# Fitting a minibinder to a nucleotidyl transferase domain

A surface that mixes aromatic and aliphatic side chains with charged ones poses two chemical problems at once. A binder has to shield the nonpolar groups from water while leaving the charges either solvated or paired. Such was the site on this target, a polymerase nucleotidyl transferase domain-containing protein from the DPANN group, where helices, loops and a stretch of strand presented tyrosines and leucines among glutamates and arginines.

Target sequence: MEPVESRLLGVFYMNPMGQFHIRQIGRETGLDTKTVMKHLKNFARKGIVFRKKEKNSFPFYEANRHSALFRYGKTHALLEKIYESGLIGHLEKELEPKAIVLFGSVRKGTYHEKSDIDIFVQAKKRKMDLPYYEKKLKHRISLFFEESPQQLSRGLLQNIYNGIVLSGELEL

Starting binder, 84 residues: SEEIREIIKRVFRKHGFRVREIKIERKNKNIYLFYVRFRRENDDDDDDDYYPRLLFSRRALSSRERLERQVSSWIRFFLRFVRR

Here is the predicted structure of the unmutated complex.
């Protein structure tokens, strides 16, 4: 996915239930109409967005929230912000964890505005307040601690195992 | 760098994929974006290669072992979305 494509899709990631006309997308991204149309056509062909037209109105576009490519890109967009925020480095310094793993709805690409960022931390449980990062990321952060992943329920362990390793190595 | 590209290609091959193209973009001092175009190794007739964006911290690029683990993690993660 090229940088222009990422910028354009960001409009949909920020409001996945939104309906957008081409001019609105152009205004929000700073891209000209021809560029927006070109990429939207390609996204529609790949099933990442839907083009819809109602009688007596201009066509609009909306996210195909069930598309794997859309969900993958959505996860990546928030993950980028997580790294830029400095959260991972902060957790590494404060907790010295064996591993940090992103899982849950953010990993799945199904999160919404009120979803938590679910992070497994392989370290001793410790109370942490992360208001700076939560405000910057616009999501609450849920930390799940366990020193010995073998003691987790099989369902939770599977979710963490299928997560994205952000730091260290998850040893099972 | 060319070494990083070879490591990425090797890890993808270990997972049954052939890399067609790697584009590297430095987002800032600490973050790199790798755009990796690839297909299944035994898929001769696929006009729609996969082309995900992989995000790595500079720290992940500091050793071969870290990069290999991170690329493997991303491949497994991506496959969960595309089901094949």
């Amino acid at each position: 996915m090229e940088p222009v494509e990422s910028r354009l899709l960001g409009v949909f990631y920020m409001n996945p239930m939104g309906q957008f006309h081409i001019r609105q997308i152009g205004r929000e991204t700073g891209l000209d109409t021809k560029t927006v149309m070109k990429h939207l056509k390609n996204f529609a062909r790949k099933g990442i967005v839907f083009r819809k037209k109602e009688k007596n109105s201009f066509p609009f576009y909306e996210a195909n929230r069930h598309s794997a490519l859309f969900r993958y890109g959505k996860t990546h967009a928030l993950l980028e912000k997580i790294y830029e925020s400095g959260l991972i480095g902060h957790l590494e310094k404060e907790l010295e964890p064996k591993a940090i793993v992103l899982f849950g709805s953010v990993r799945k690409g199904t999160y919404h505005e009120k979803s938590d960022i679910d992070i497994f931390v392989q370290a001793k449980k410790r109370k942490m307040d992360l208001p700076y990062y939560e405000k910057k990321l616009k999501h609450r952060i849920s930390l799940f601690f366990e020193e010995s992943p073998q003691q987790l329920s099989r369902g939770l362990l599977q979710n963490i195992y299928n997560g994205i390793v952000l730091s260290g190595e998850l040893e099972l | 760098s060319e070494e990083i590209r070879e490591i990425i290609k090797r890890v993808f091959r270990k997972h049954g994929f052939r890399v067609r193209e790697i584009k590297i973009e430095r987002k800032n001092k600490n973050i790199y974006l790798f755009y990796v175009r690839f297909r299944r190794e035994n898929d001769d007739d696929d006009d729609d290669d996969y082309y995900p964006r992989l995000l790595f911290s500079r720290r992940a690029l500091s050793s071969r072992e870290r990069l290999e683990r991170q690329v493997s993690s991303w491949i497994r993660f991506f496959l969960r979305f595309v089901r094949r």

Every verdict on binding was computed from structures that were themselves predicted, and nothing was measured. A script chose the changes and applied them to the best design so far, called the incumbent.

## Design 1: K27R

Binder Lys27, in the first strand, became arginine. The starting binder had no reliable placement on the target, so none of its residues had assignable contacts. Predicted binding was essentially unchanged, and the start remained the incumbent. The swap preserved the charge and left the placement as uncertain as before.

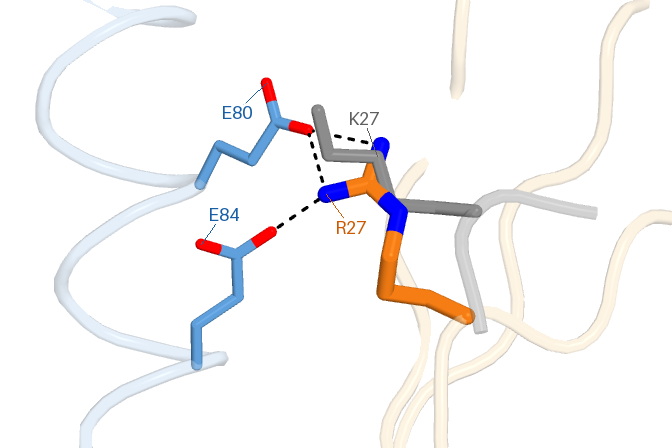
Binder change K27R, with the old side chain in gray, the new one in orange, and target Glu80 and Glu84 in blue. Here and below, any dashes link polar atoms that lie close in one sampled model; the text counts only contacts that most of the models share.

## Design 2: P52V and F77K

Valine replaced binder Pro52 in the third strand, and lysine replaced Phe77 in the third helix. The pair came out behind in the prediction. Trading an aromatic ring for a charge may have removed useful nonpolar surface, but there was no trustworthy complex to check.

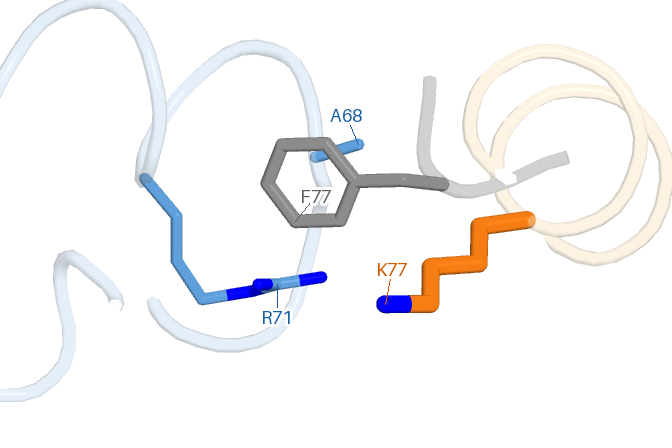
Binder change F77K near target Ala68 and Arg71, with the old binder laid onto the new pose.

## Design 3: F81H

Binder Phe81, late in the third helix, became histidine. This design was predicted to bind more weakly. Its placement stayed unresolved, though the result suggested that a smaller, more polar ring suited the position less well.

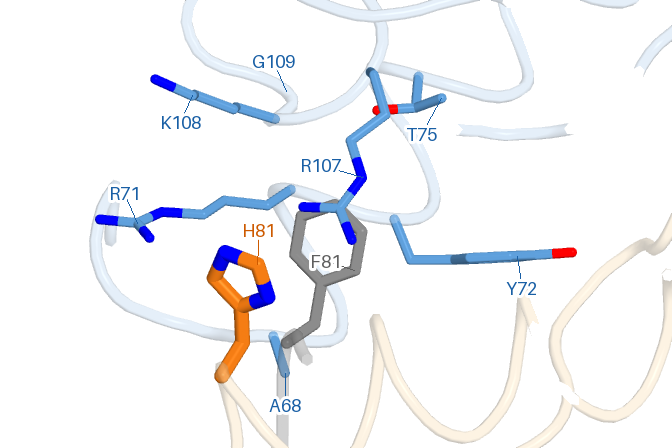
Binder change F81H with target Ala68, Arg71, Tyr72 and Lys108.

## Design 4: R69N and S73L

In the binder's third helix, Arg69 became asparagine and Ser73 became leucine. The prediction hardly moved. Removing a charge while adding a nonpolar side chain did not settle the binder on the target.

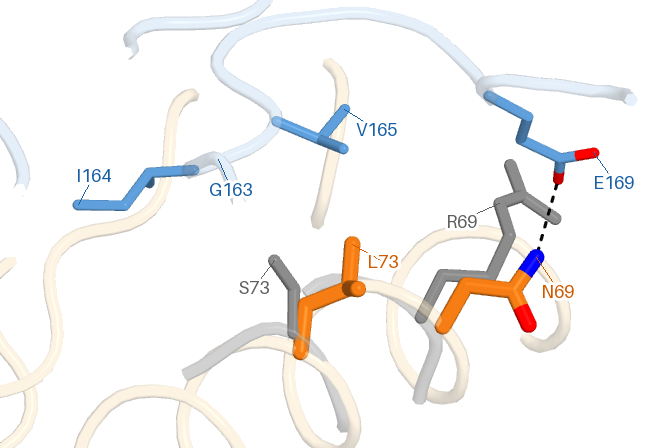
Binder changes R69N and S73L with target Gly163, Ile164, Val165 and Glu169.

## Design 5: R69F and F77E

Here binder Arg69 became phenylalanine and Phe77 became glutamate. Predicted binding was reduced, again without a dependable pose. Charges of both signs had now fared poorly at position 77, hinting at a nonpolar preference, although each had come with a second change.

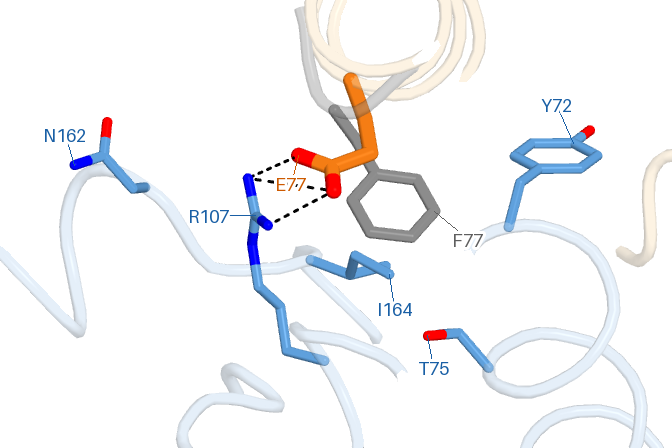
Binder change F77E with target Tyr72, Thr75, Arg107 and Ile164.

## Design 6: V82M

Methionine replaced Val82 in the binder's terminal loop. By the model, binding was about as likely as before, so the start was kept. The longer side chain brought no defined interface.

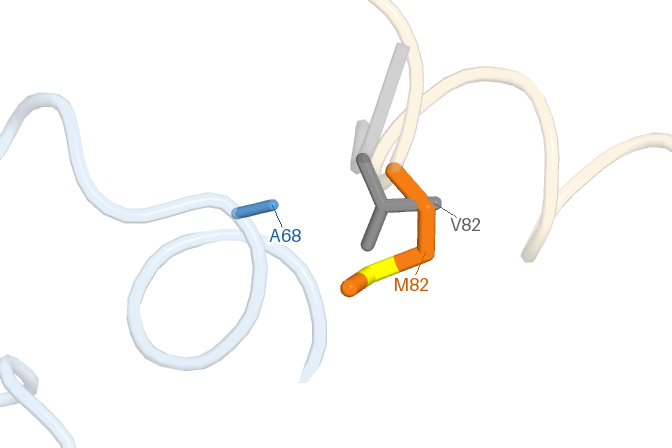
Binder change V82M with target Ala68.

## Design 7: P52M and I75V

Binder Pro52 became methionine, and Ile75 in the third helix became valine. The design came out far ahead in the prediction and became the incumbent.

The binder now had a defined pose, yet its Met52 only grazed target Tyr72, and its Val75 made no consistent contact. The benefit was therefore probably indirect. Proline lacks a backbone NH and often distorts strands, so its removal may have helped, while valine may have adjusted internal packing. Neither change was tested alone, and removing the proline had not sufficed alongside F77K.

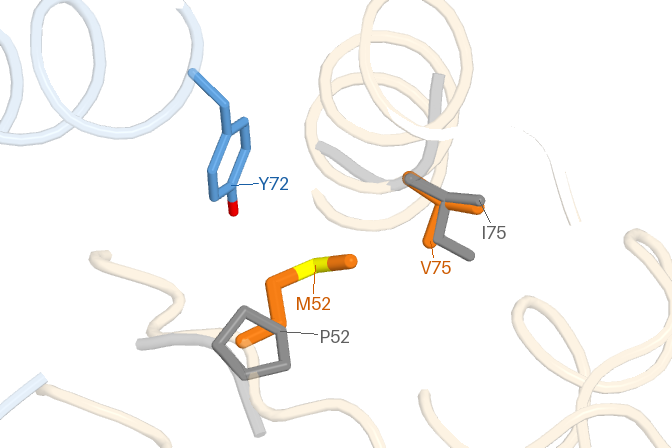
Binder changes P52M and I75V with target Tyr72, the old binder laid onto the new pose.

## Design 8: L55F and F81T

Binder Leu55, which lay in the third strand against target Glu80 and Tyr83, became phenylalanine. Binder Phe81, nestled among target Ala68, Arg71, Tyr72 and Lys108, became threonine. Predicted binding fell sharply.

Phe55 kept the same partners, but Thr81 no longer reached target Arg71 or Lys108. Binder Phe77 also lost target Leu79, and binder Arg80 stopped resting on target Asn162. Threonine was probably too short to replace a ring lying against those long side chains, though L55F may have contributed.

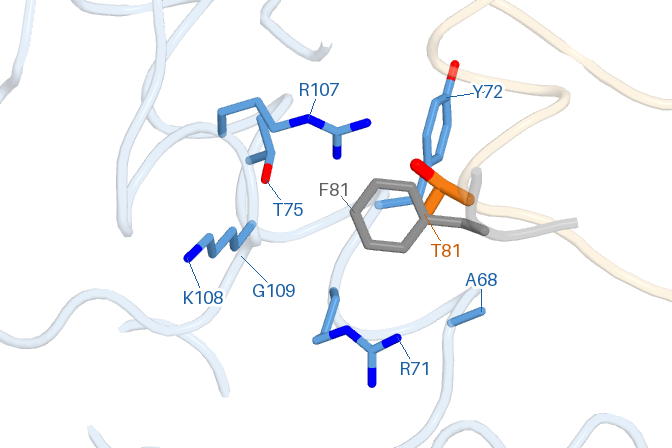
Binder change F81T with target Ala68, Arg71, Tyr72 and Lys108.

## Design 9: W74E and R80S

Glutamate replaced binder Trp74, which covered target His76, Leu79 and Tyr83 from the third helix. Serine replaced binder Arg80, which hydrogen-bonded to the backbone of target Asn162 but sat near the like charge of target Arg107. By the model, this design was much less likely to bind.

The defined pose disappeared. Any relief of repulsion was apparently outweighed, plausibly by putting a carboxylate on a largely nonpolar patch and giving up the arginine's hydrogen bond.

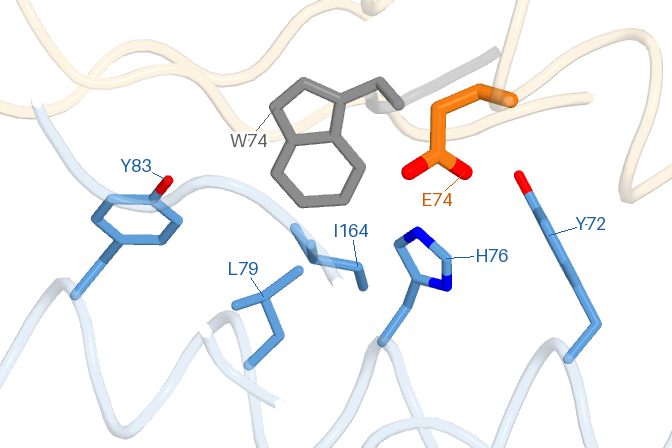
Binder change W74E with target His76, Leu79, Tyr83 and Ile164.

## Design 10: W74D and R80M

The same binder residues, Trp74 over target Leu79 and Arg80 beside target Asn162, became aspartate and methionine. This pair fell far behind in the prediction and could not be placed reliably. A longer neutral residue at position 80 offered no rescue. The acid replacing tryptophan was a likely cause, but both designs had also removed the arginine.

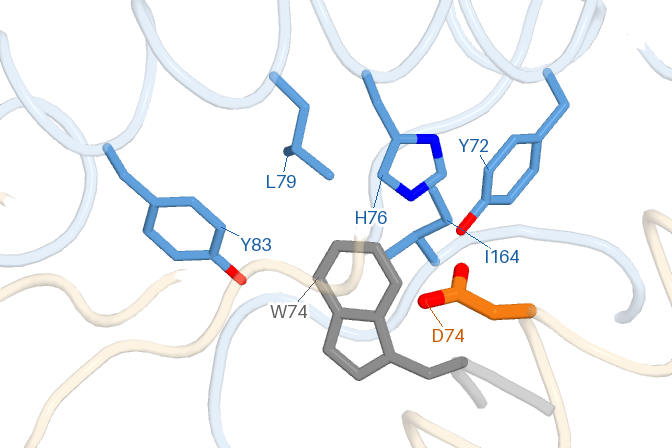
Binder change W74D with target His76, Leu79, Tyr83 and Ile164.

## Design 11: R53K and F78L

Binder Arg53, in the third strand, became lysine, and Phe78, in the third helix, became leucine. The arginine had formed a salt bridge with target Glu80 and a backbone hydrogen bond with target His76, while the phenylalanine had leaned on target Tyr72. Predicted binding was greatly reduced.

No dependable pose survived, although both substitutions looked conservative. Leucine lacks a flat aromatic face and lysine lacks arginine's broad guanidinium group, so either difference in shape could have mattered.

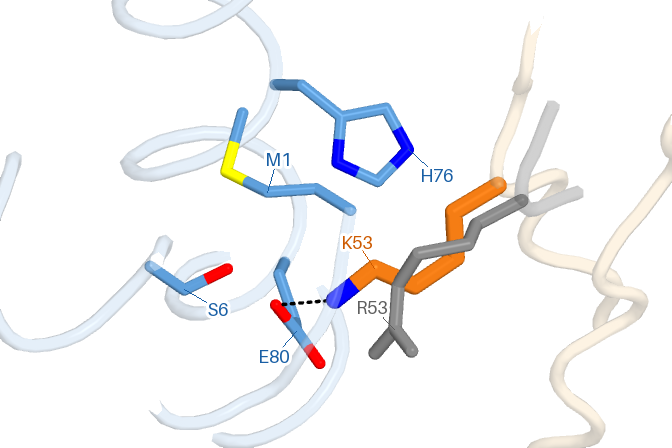
Binder change R53K with target Met1, Ser6, His76 and Glu80.

## Design 12: R59W and F81L

Binder Arg59, which touched target Glu92 from the second helix, became tryptophan. Leucine replaced binder Phe81 in its niche among target Ala68, Arg71, Tyr72 and Lys108. The design was predicted to bind much more weakly.

Trp59 touched target Glu92 and Ser167, binder Lys27 paired with target Glu80, and binder Leu55 reached target Leu79. However, Leu81 lost target Ala68 and Lys108, and binder Phe77 lost target His76 and Leu79. The new contacts apparently could not offset a looser third helix, a bulky ring beside a carboxylate, or both.

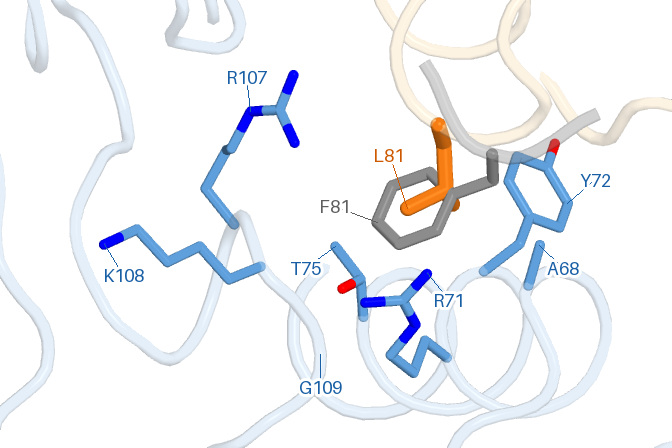
Binder change F81L with target Ala68, Arg71, Tyr72 and Lys108.

## Design 13: R59M

Binder Arg59, the neighbour of target Glu92, was changed alone to methionine. Predicted binding dropped steeply, and the pose became uncertain. Methionine offers a long side chain with no charge or hydrogen-bond donor, which suggested that the glutamate needed a polar partner.

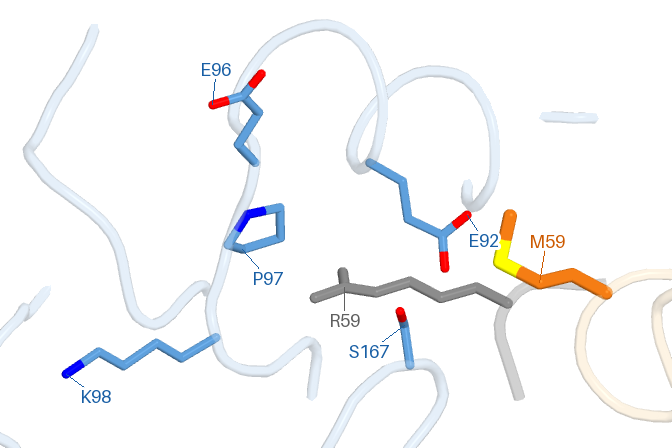
Binder change R59M with target Glu92, Glu96 and Ser167.

## Design 14: E25S

Serine replaced binder Glu25, a first-strand residue with no persistent target contact. The design was predicted to bind much more tightly and took over as the incumbent.

Ser25 made no lasting contact either. Nearby, binder Asn28 and Asn30 gained hydrogen bonds to the backbone of target Glu84, and Asn30 met target Gly86, while binder Trp74 lost target His76. Removing a negative charge may have eased this segment's approach to an acidic helix, or it may have changed the strand's conformation.

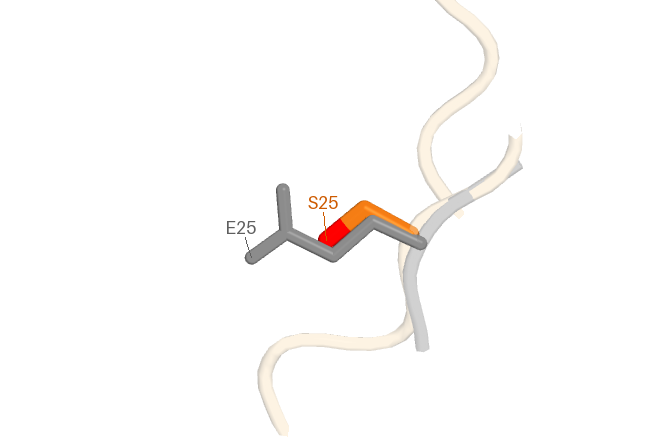
Binder change E25S, with the old binder laid onto the new pose and no target residue close enough to draw.

## Design 15: S57T and R59N

Binder Ser57, a loop residue hydrogen-bonded to target Glu92, became threonine. Binder Arg59, resting against the same glutamate, became asparagine. Predicted binding improved, and both changes were carried forward.

Thr57 kept the hydrogen bond and added packing against target Tyr83, Ile88 and Glu92, while Asn59 donated a hydrogen bond to that glutamate. Binder Arg26 gained salt bridges to target Glu80 and Glu84, and binder Tyr35 met target Glu2, though binder Asn28 lost its hydrogen bond. Threonine's extra methyl plausibly filled space, and asparagine suggested that position 59 could do without a charge if it stayed polar. Their shares of the gain could not be separated.

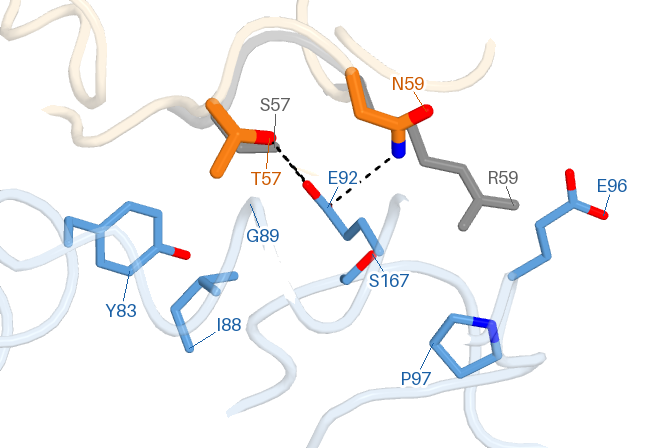
Binder changes S57T and R59N with target Tyr83, Ile88 and Glu92.

## Design 16: Y51L and R53Y

Leucine replaced binder Tyr51, a third-strand residue that lay against target Met1 and Glu2 and paired backbones with the methionine. Tyrosine replaced binder Arg53, the partner of target His76 and Glu80. The design came out far behind in the prediction.

Leu51 retained only its packing with target Met1. Tyr53 touched target Met1 and His76 and hydrogen-bonded to the former's backbone, but the salt bridge was gone. Binder Asn30 and Leu55 lost some packing, and Thr57 lost its hydrogen bond, so the disturbance seemed to spread along the interface.

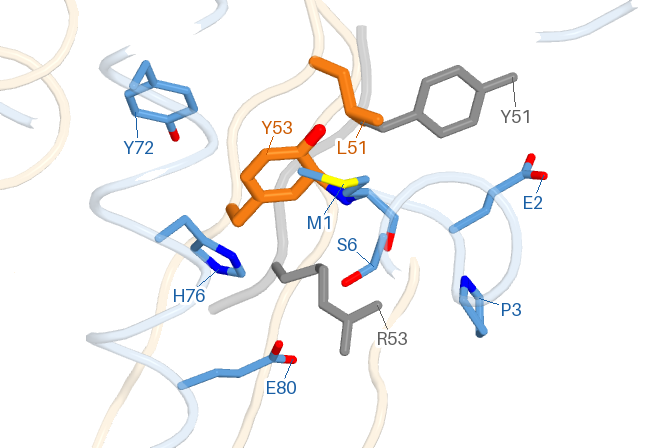
Binder changes R53Y and Y51L with target Met1, Glu2, His76 and Glu80.

## Design 17: Y51L and F77L

Binder Tyr51, beside target Met1 and Glu2, again became leucine. So did binder Phe77, which had touched target Tyr72, Thr75, His76, Leu79 and Ile164. The prediction put this design about level with the incumbent, which stayed.

Leu51 touched only target Met1, and Leu77 kept target Tyr72, His76 and Ile164. Binder Arg26 lost its salt bridges and Asn30 its hydrogen bond, but binder Lys27 paired with target Glu84 and binder Gln70 hydrogen-bonded to target Tyr83. These exchanges may have balanced out, with leucine preserving a nonpolar character at position 77 that lysine and glutamate had lacked.

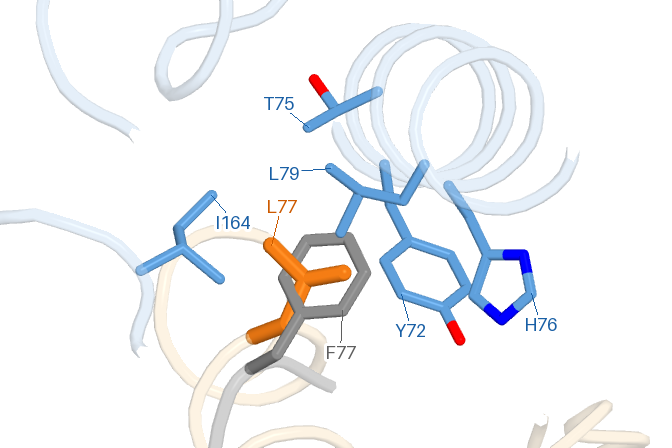
Binder change F77L with target Tyr72, Thr75, His76, Leu79 and Ile164.

## Design 18: K27R and R53Y

Binder Lys27, which had no regular target partner, became arginine, and Arg53, engaged with target His76 and Glu80, became tyrosine. Predicted binding was about the same, and the incumbent was retained.

Arg27 found no stable partner, while Tyr53 touched target His76 and hydrogen-bonded to the backbone of target Met1. Binder Asn28 gained a hydrogen bond to target Glu84, and binder Phe77 lost target His76 and Leu79. The salt bridge from position 53 thus appeared dispensable here. Y51L and R53Y had each been tolerated in other company, so their joint penalty may have come from altering both strand positions together.

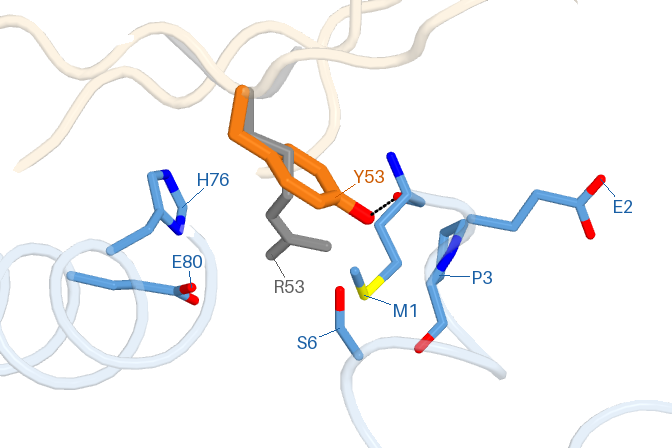
Binder change R53Y with target Met1, His76 and Glu80.

## The final design and what this target wanted

Design 15 was the best overall, far ahead of the start in the prediction and with a confidently modelled interface. It carried E25S, P52M, S57T, R59N and I75V.

Final sequence: SEEIREIIKRVFRKHGFRVREIKISRKNKNIYLFYVRFRRENDDDDDDDYYMRLLFTRNALSSRERLERQVSSWVRFFLRFVRR

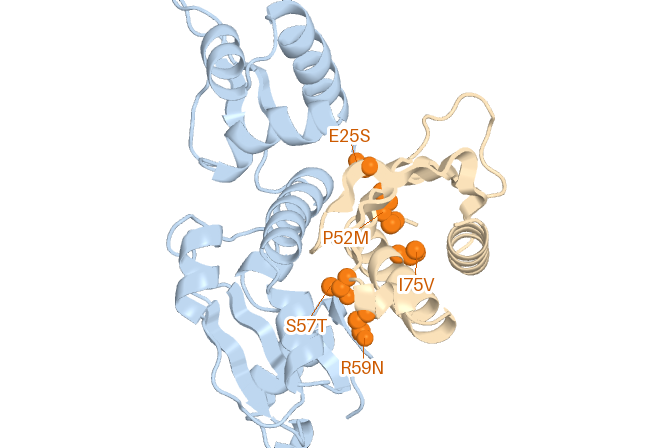
The final complex, with the target in pale blue, the binder in pale orange, and side chains that differ from the start as orange spheres.

The predictions favored a large nonpolar face on the binder's third helix. Its Trp74 covered target Leu79, Tyr83, Ile164 and Leu166, while its Phe77, Phe78 and Phe81 gathered around target Tyr72. Leucine was tolerated at position 77, but every design replacing Trp74, Phe78 or Phe81 fell behind, usually with a second change present. Binder Leu55 extended the nonpolar patch, and binder Gln70, Ser73 and Arg80 hydrogen-bonded to the target backbone between Asn162 and Val165.

Around that face, the model favored polar partners for the target's acids: binder Arg26 and Arg53 at target Glu80, and binder Thr57 and Asn59 at target Glu92. The largest predicted gains came from binder Ser25 and from Met52 with Val75, all of which made little or no contact, so positions behind the interface mattered too. The predictions argued against acids at binder positions 25 and 74, either charge at 77, nonpolar residues at 59, and replacing Tyr51 and Arg53 together.